Mutating a minibinder against an LprI-like protein

The target is the lysozyme inhibitor LprI-like N-terminal domain-containing protein from Atopomonas.

Target sequence: MRYLFPVLSLVVSTSVHAGALNDCYDRVDTRPAVSQCLSQRLDTAQQEHTALASAALNEARSLDGVTDGRHRAVQRFQQAESAFNQYRQDFCSYTQALLASGNGAEQAALACLIDLTEAHTQRLRNR

Starting binder sequence: FKEERERIVESAIDLGNERLVVKLLRLLMAPDATGDYSDEAKQKVLDDMQKAFDEGVAEMAAANQ

This is the structural model for those sequences.
């Protein structure tokens, strides 16, 4: 039981995901405000991912159309997106478990989702 | 028209240049368009794709020096 309190200071393991968690703590002064900042940023990150994935899917459709499907671009892209979604969910669940499901654990899981989603979207954008 | 665009895209695929392939895909008209477009519009698409392809090849050559 005493080890749960030192594990709450693993909210500091936010250094693992120094992006969104750090940014939200720099902007606001209370823990509830940080959680709201993270929730809003996750929503934005998901919207941007949907937009960039939709554009990439359209490119894949164009390739299959012009090459008569010889490269199976749509199927391969959809498989890659499915694998990313599964990886993100599982890894961020693992991140939350490391922090024993405290309030810091929920913030770390949100930051993990944001950081992985933004990184994936940036890879789609940079093609 | 379709076959000319396909040839340029397949050439970029054969070069292994992902950025060039994606750039070309963004220049396509409808991939299976069957003749509702003016000759001038078709030629502009082919010219833009050829220019992008030539620039991509030049960039690859510069990077190998």
């Amino acid at each position: 039981m005493r080890y749960l309190f030192p594990v709450l200071s693993l909210v500091v393991s936010t250094s693992v995901h120094a992006g969104a968690l750090n940014d939200c703590y720099d902007r606001v002064d209370t823990r509830p405000a940080v959680s709201q900042c993270l929730s809003q940023r996750l929503d934005t990150a998901q919207q941007e991912h949907t937009a960039l994935a939709s554009a990439a899917l359209n490119e894949a459709r164009s390739l299959d159309g012009v090459t008569d499907g010889r490269h199976r671009a749509v199927q391969r892209f959809q498989q890659a997106e499915s694998a990313f979604n599964q990886y993100r969910q599982d890894f961020c669940s693992y991140t939350q478990a490391l922090l024993a499901s405290g309030n810091g654990a929920e913030q770390a899981a949100l930051a993990c989702l944001i950081d992985l989603t933004e990184a994936h979207t940036q890879r789609l954008r940079n093609r | 028209f379709k076959e000319e665009r396909e040839r340029i895209v397949e050439s970029a695929i054969d070069l292994g240049n992902e950025r060039l392939v994606v750039k070309l895909l963004r220049l396509l008209m409808a991939p299976d368009a069957t003749g509702d477009y003016s000759d001038e519009a078709k030629q502009k698409v082919l010219d833009d794709m050829q220019k992008a392809f030539d620039e991509g090849v030049a960039e690859m050559a510069a990077a190998n020096q």

All structures and outcomes here are computed predictions of the interface, and none has been checked by experiment.

Round 1. With the starting binder as the template, what happens on changing Glu6 to Lys in its first helix?

Prediction: The mutation is predicted to be neutral, and the template is unchanged. Glu6 lies against target Val66 and Thr67 and forms a salt bridge with Arg70, whereas lysine only grazes Val66 and Asp68. Binder Val9 and Met29 gain contact with target Val66 and Ser62, respectively, while binder Leu28 loosens from Val66. Either the salt bridge contributes little or these shifts offset its loss.

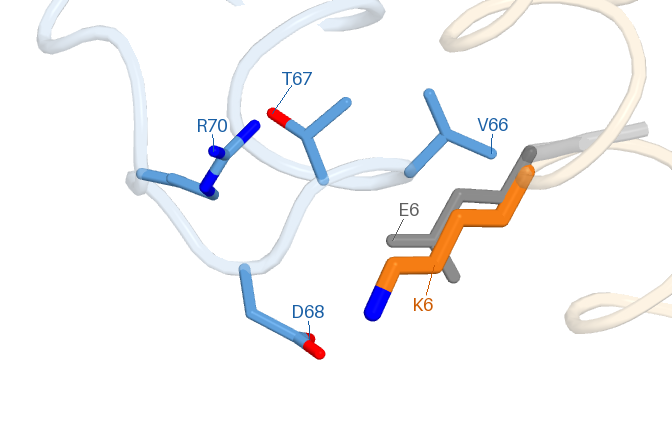
Glu6 to Lys near target Val66, Thr67, Asp68 and Arg70, with the old side chain gray, the new one orange and target residues blue. Throughout, dashed lines are the polar contacts of just the one model drawn; the discussion ignores those that don't recur across predictions.

Round 2. What about Glu6 to Arg, together with Glu18 to Gln in the second helix?

Prediction: The variant ranks higher and becomes the template. Arg6 keeps the packing on target Val66 and Thr67, although it now sits near the like charge of Arg70. Residue 18 only skims target Arg127 before and after, and binder Met29 settles against target Ser62. Arginine's long stem may suit this surface, but neither mutation can be credited separately.

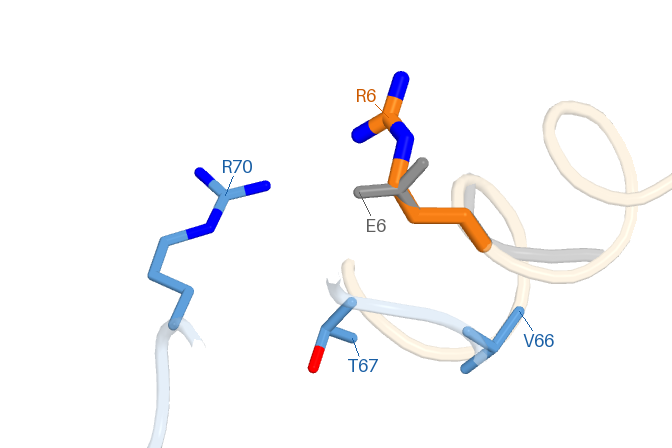
Glu6 to Arg beside target Val66, Thr67 and Arg70.

Round 3. How does the second helix respond to Arg26 to Asp?

Prediction: Predicted affinity decreases sharply, so Arg26 stays. Arginine forms a salt bridge with target Glu59, while aspartate puts a negative charge beside that same acid. Turning attraction into repulsion probably outweighs any relief from removing a positive charge near target Arg127.

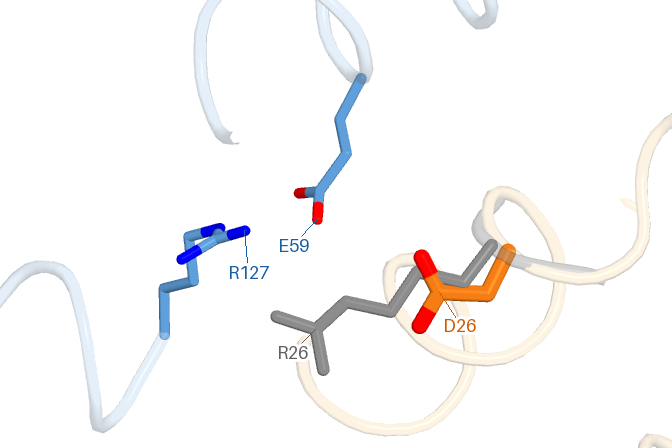
Arg26 to Asp with target Glu59 and Arg127.

Round 4. One residue earlier, what is the effect of Leu25 to Asn?

Prediction: This is predicted to be strongly deleterious and is dropped. Leu25 rests on target Glu59 and Leu63. Asparagine still touches Leu63 and makes hydrogen bonds to Ser62 and to the backbone of Glu59 and Leu63. Binder Val21 also reaches target Leu63, while binder Met29 leaves Asn58. The new bonds apparently cannot replace leucine's nonpolar fit, perhaps because an amide must give up water to make them.

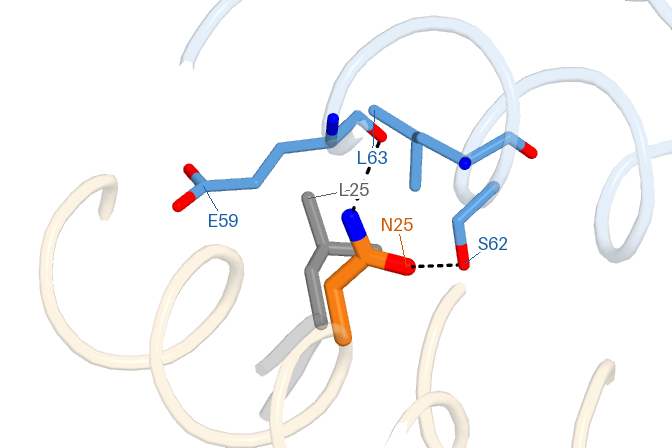
Leu25 to Asn among target Glu59, Ser62 and Leu63.

Round 5. Farther along the second helix, how does Met29 to Phe fare?

Prediction: It ranks far lower, and the template keeps methionine. Met29 spreads across target Asn58, Glu59 and Ser62, while phenylalanine retains Asn58 and Ser62 but loses Glu59. Both side chains are hydrophobic, so the likely difference is that a flexible chain follows this surface better than a rigid ring.

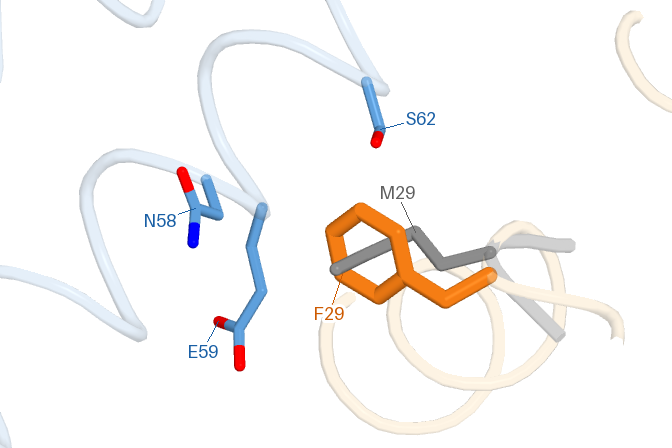
Met29 to Phe against target Asn58, Glu59 and Ser62.

Round 6. What follows from combining Leu28 to Lys with Met29 to Glu?

Prediction: The pair is predicted to be highly deleterious and is discarded. In the template, Leu28 lightly brushes target Ser62 and Val66, and Met29 covers Asn58, Glu59 and Ser62. The variant cannot be placed reliably on the target, so its contacts are unknown. Charging this nonpolar patch, with an acid near target Glu59, is a plausible cause, though the mutations cannot be judged separately.

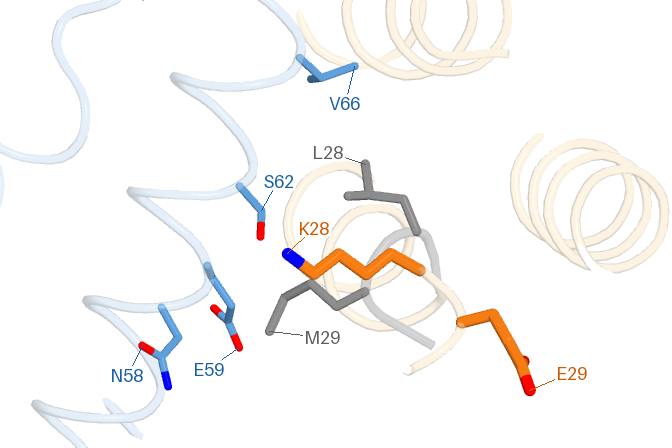
Met29 to Glu and Leu28 to Lys, overlaid on the template's pose, with target Asn58, Glu59, Ser62 and Val66.

Round 7. Near the start of the second helix, what does Arg19 to Lys do?

Prediction: Predicted affinity increases, and Lys19 joins the template. Arginine makes only glancing contact with target Asn126 and Arg127, whereas lysine forms a hydrogen bond to the backbone of Asn126. The charge is unchanged, which suggests that lysine's compact amino group is better placed to reach the backbone oxygen.

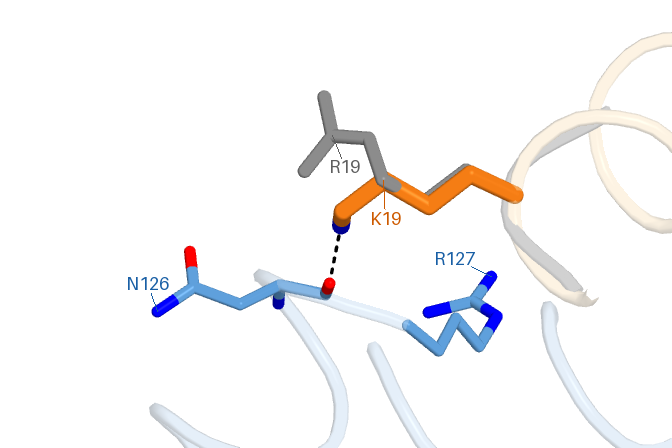
Arg19 to Lys next to target Asn126 and Arg127.

Round 8. How does the binder take Lys19 to Tyr along with Leu25 to Gln?

Prediction: The variant ranks much lower and is set aside. It replaces both the lysine that bonds to target Asn126 and the leucine that rests on Glu59 and Leu63, and no dependable binding arrangement emerges. A polar amide at position 25 recalls round 4, but tyrosine may share the blame.

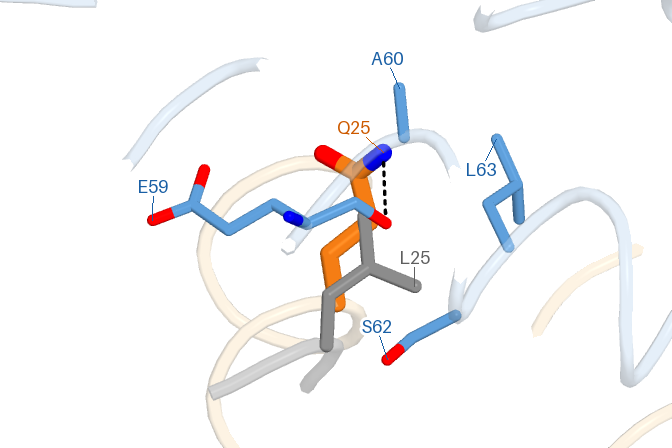
Leu25 to Gln near target Glu59, Ala60, Ser62 and Leu63.

Round 9. What comes of Val22 to Gln plus Arg26 to Trp, a turn apart on the second helix?

Prediction: Predicted affinity decreases steeply, and neither mutation is kept. Gln22 preserves valine's packing on target Arg127 and adds a hydrogen bond to its backbone. Trp26 packs against target Glu59 and hydrogen-bonds to it, but the salt bridge is gone. Elsewhere, binder Lys19 engages target Arg127, binder Val9 meets Val66, and binder Met29 loses Asn58. As in round 3, the missing salt bridge is a likely cost, although Gln22 could also contribute.

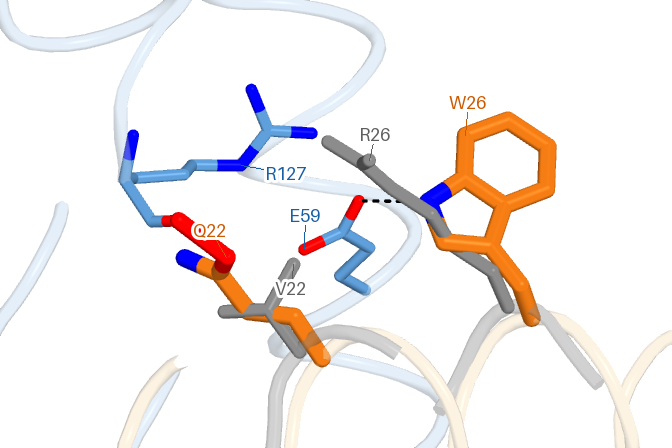
Arg26 to Trp and Val22 to Gln with target Glu59 and Arg127.

Round 10. At the beginning of the first helix, what is the result of Lys2 to Arg?

Prediction: The mutation is predicted to be deleterious, so lysine remains. Lys2 forms a salt bridge with target Asp68, hydrogen-bonds to the backbone of Gly65 and lies along Val66. Arginine preserves the polar interactions but loses the packing on Val66, suggesting that lysine's carbon chain matters as well as its charge.

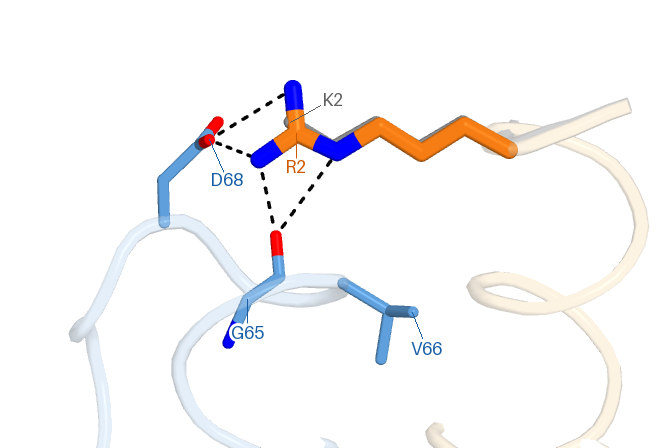
Lys2 to Arg beside target Gly65, Val66 and Asp68.

Round 11. Back on the second helix, how does Leu28 to Phe compare with the template?

Prediction: It ranks far lower and is not carried forward. Leu28 only brushes target Ser62 and Val66, yet with phenylalanine the binder's placement becomes uncertain. Such light contacts do not explain the size of the drop. Leucine may help shape the binder's own surface in a way that a ring cannot.

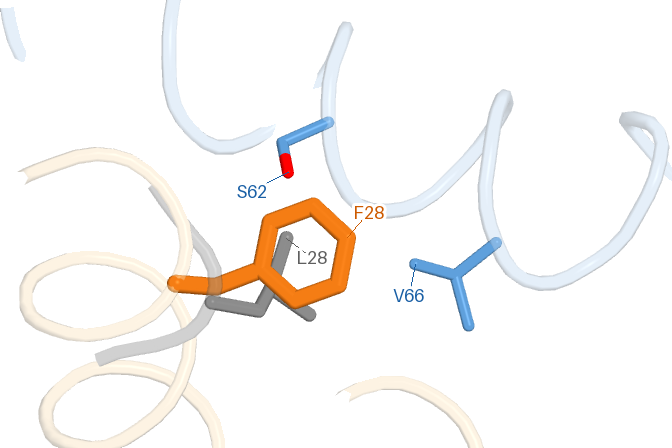
Leu28 to Phe near target Ser62 and Val66.

Round 12. What if Leu25 to Phe accompanies Leu28 to Phe?

Prediction: Together they are predicted to be strongly deleterious, and both leucines stay. The template uses this pair to meet target Glu59 and Leu63 and to skim Ser62 and Val66, while the variant has no trustworthy docked position. Phe28 fares badly alone, so this round shows only that Phe25 does not rescue it.

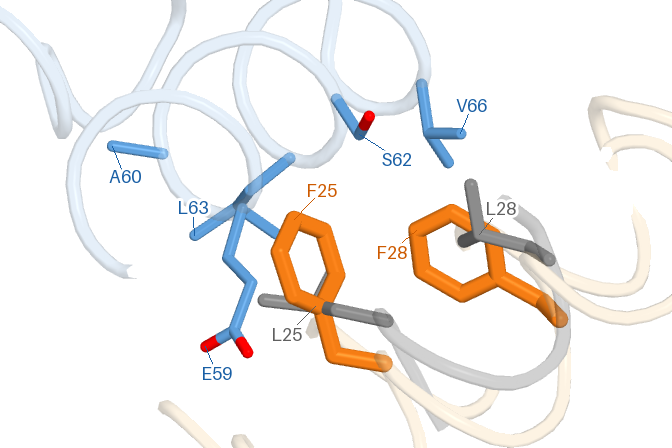
Leu25 to Phe and Leu28 to Phe with target Glu59, Ala60, Ser62, Leu63 and Val66.

Round 13. Returning to the first helix, what happens with Lys2 to Ile?

Prediction: Predicted affinity decreases, and the template stands. Isoleucine makes no lasting contact with the target, giving up lysine's interactions with Gly65, Val66 and Asp68, although binder Val9 gains contact with Val66. Taken with round 10, this suggests that the position benefits from a slender, far-reaching side chain with a positive tip.

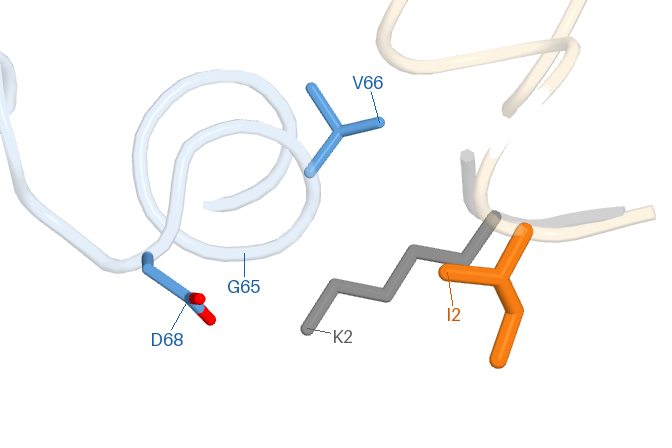
Lys2 to Ile near target Gly65, Val66 and Asp68.

Round 14. What is the effect of Ile13 to Val in the first helix with Leu25 to Phe in the second?

Prediction: The combination ranks much lower and is dropped. In the template, Ile13 leans on target His71, and Leu25 on Glu59 and Leu63. The variant's position is too uncertain to assign contacts. A shorter side chain might fall short of His71, or a ring might crowd Leu63, and this round cannot distinguish the two.

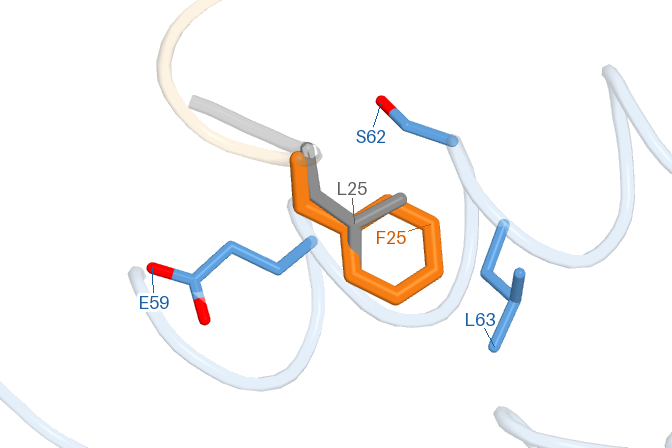
Leu25 to Phe, superimposed on the template's pose, with target Glu59, Ser62 and Leu63.

Round 15. How does Leu25 to Trp fare by itself?

Prediction: It is predicted to be severely deleterious, so Leu25 is retained. Leucine's fit against target Glu59 and Leu63 gives way to a complex with no reliable arrangement. Tryptophan offers more hydrophobic surface, but its broad double ring is probably too bulky for this spot.

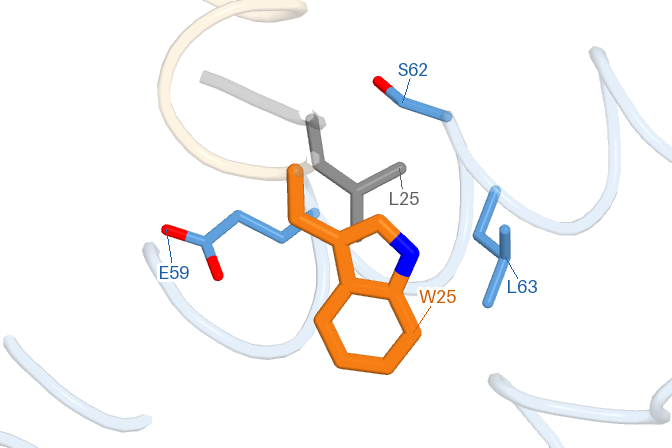
Leu25 to Trp by target Glu59, Ser62 and Leu63.

Round 16. And what about Leu25 to Tyr?

Prediction: Predicted affinity decreases greatly, leaving the template as it is. Where leucine packs against target Glu59 and Leu63, tyrosine yields no convincing placement of the binder. Since variants with amides and with rings all do poorly here, the site seems to need both leucine's nonpolar character and its moderate size.

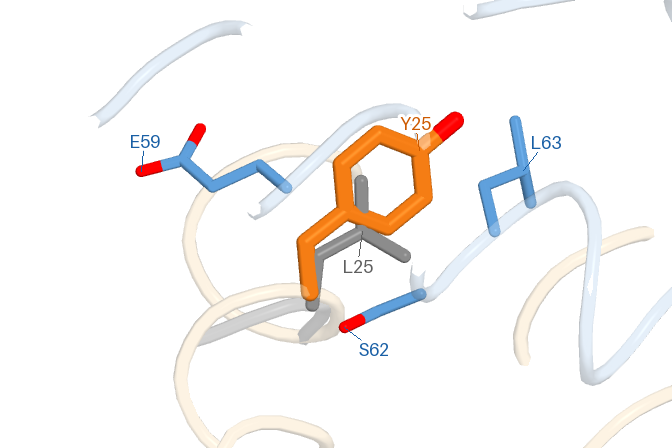
Leu25 to Tyr by target Glu59, Ser62 and Leu63.

Round 17. In the first helix, what does Arg6 to Thr do?

Prediction: The variant ranks far lower, and Arg6 stays. Threonine forms a hydrogen bond to the backbone of target Val66 but loses arginine's packing on Val66 and Thr67. That loss may not be the whole story, since lysine also packs little in round 1 and is neutral there. Glutamate, lysine and arginine are all longer and more favorable to helices than threonine, whose branch next to the backbone may unsettle this segment.

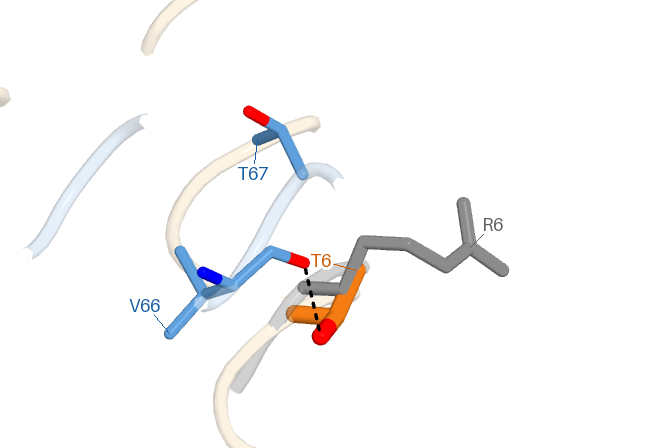
Arg6 to Thr beside target Val66 and Thr67.

Round 18. One turn along that helix, what follows from Val9 to Ser?

Prediction: The mutation is predicted to be strongly deleterious and is discarded. Val9 has only marginal contact with target Leu63, yet the serine variant finds no dependable position on the target. That contact alone does not account for the result. Valine may support nonpolar packing within the binder or at the edge of the interface, which a small polar residue would weaken.

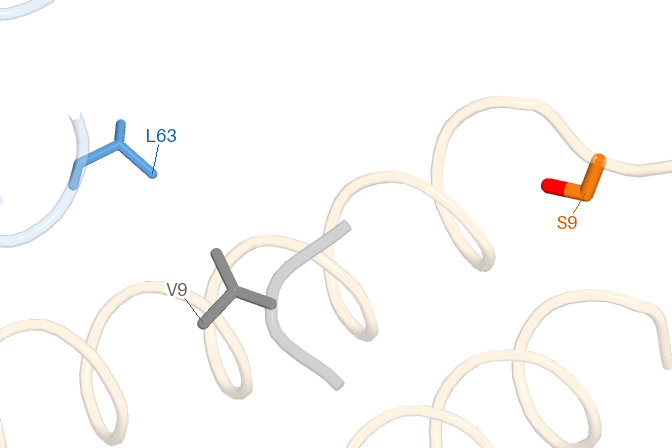
Val9 to Ser, overlaid on the template's pose, near target Leu63.

Round 19. Also in the first helix, what is the outcome of Arg5 to Phe?

Prediction: This mutation is predicted to be beneficial and enters the template. Arginine and phenylalanine both merely graze target Val66, but binder Val9 now packs against it. The gain may therefore be indirect, with the ring helping the neighboring nonpolar side chains settle around Val66.

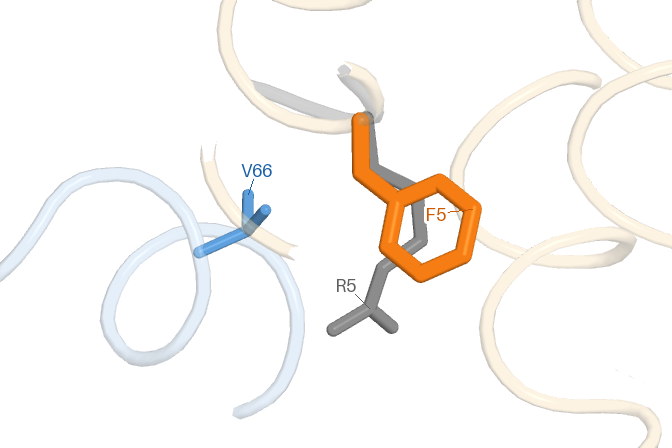
Arg5 to Phe near target Val66.

The best design overall carries Arg5 to Phe, Glu6 to Arg, Glu18 to Gln and Arg19 to Lys. It ranks far higher than the starting binder, and its interface is predicted with confidence.

Final binder sequence: FKEEFRRIVESAIDLGNQKLVVKLLRLLMAPDATGDYSDEAKQKVLDDMQKAFDEGVAEMAAANQ

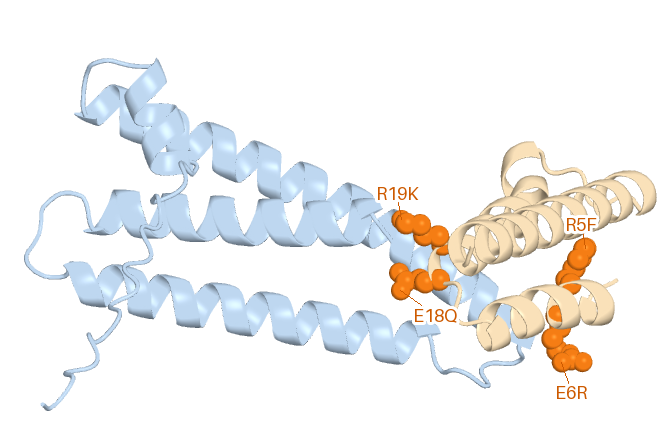
The whole final complex, with the target pale blue, the binder pale orange and the side chains that differ from the start as orange spheres.

What does this target want from a binder? The predictions favor closely fitted nonpolar side chains along the target helix running from Asn58 to Thr67. On the binder, that means leucine at 25 against target Glu59 and Leu63, and flexible methionine at 29 across Asn58, Glu59 and Ser62. Target Val66 is surrounded by binder Lys2, Arg6, Val9 and Leu28, with a long side chain preferred at 6 and phenylalanine favored over arginine nearby at 5.

Around this patch, the predictions favor well-placed positive groups: binder Lys2 for target Asp68, Arg26 for target Glu59, and Lys19 for the backbone of target Asn126. Binder Glu10 contacts target Thr67 and hydrogen-bonds to His71, binder Ile13 also rests on His71, and binder Val22 lies against target Arg127. None of those three is mutated alone, so their preferences are less certain.

The predictions argue against an acid at binder position 26, amides or aromatic rings at 25, phenylalanine at 28 or 29, and charging 28 and 29 together. They also disfavor serine at 9, threonine at 6, and arginine or isoleucine at 2. New hydrogen bonds do not appear to make up for a lost nonpolar fit or the salt bridge to target Glu59, and even lightly contacting residues can be hard to replace.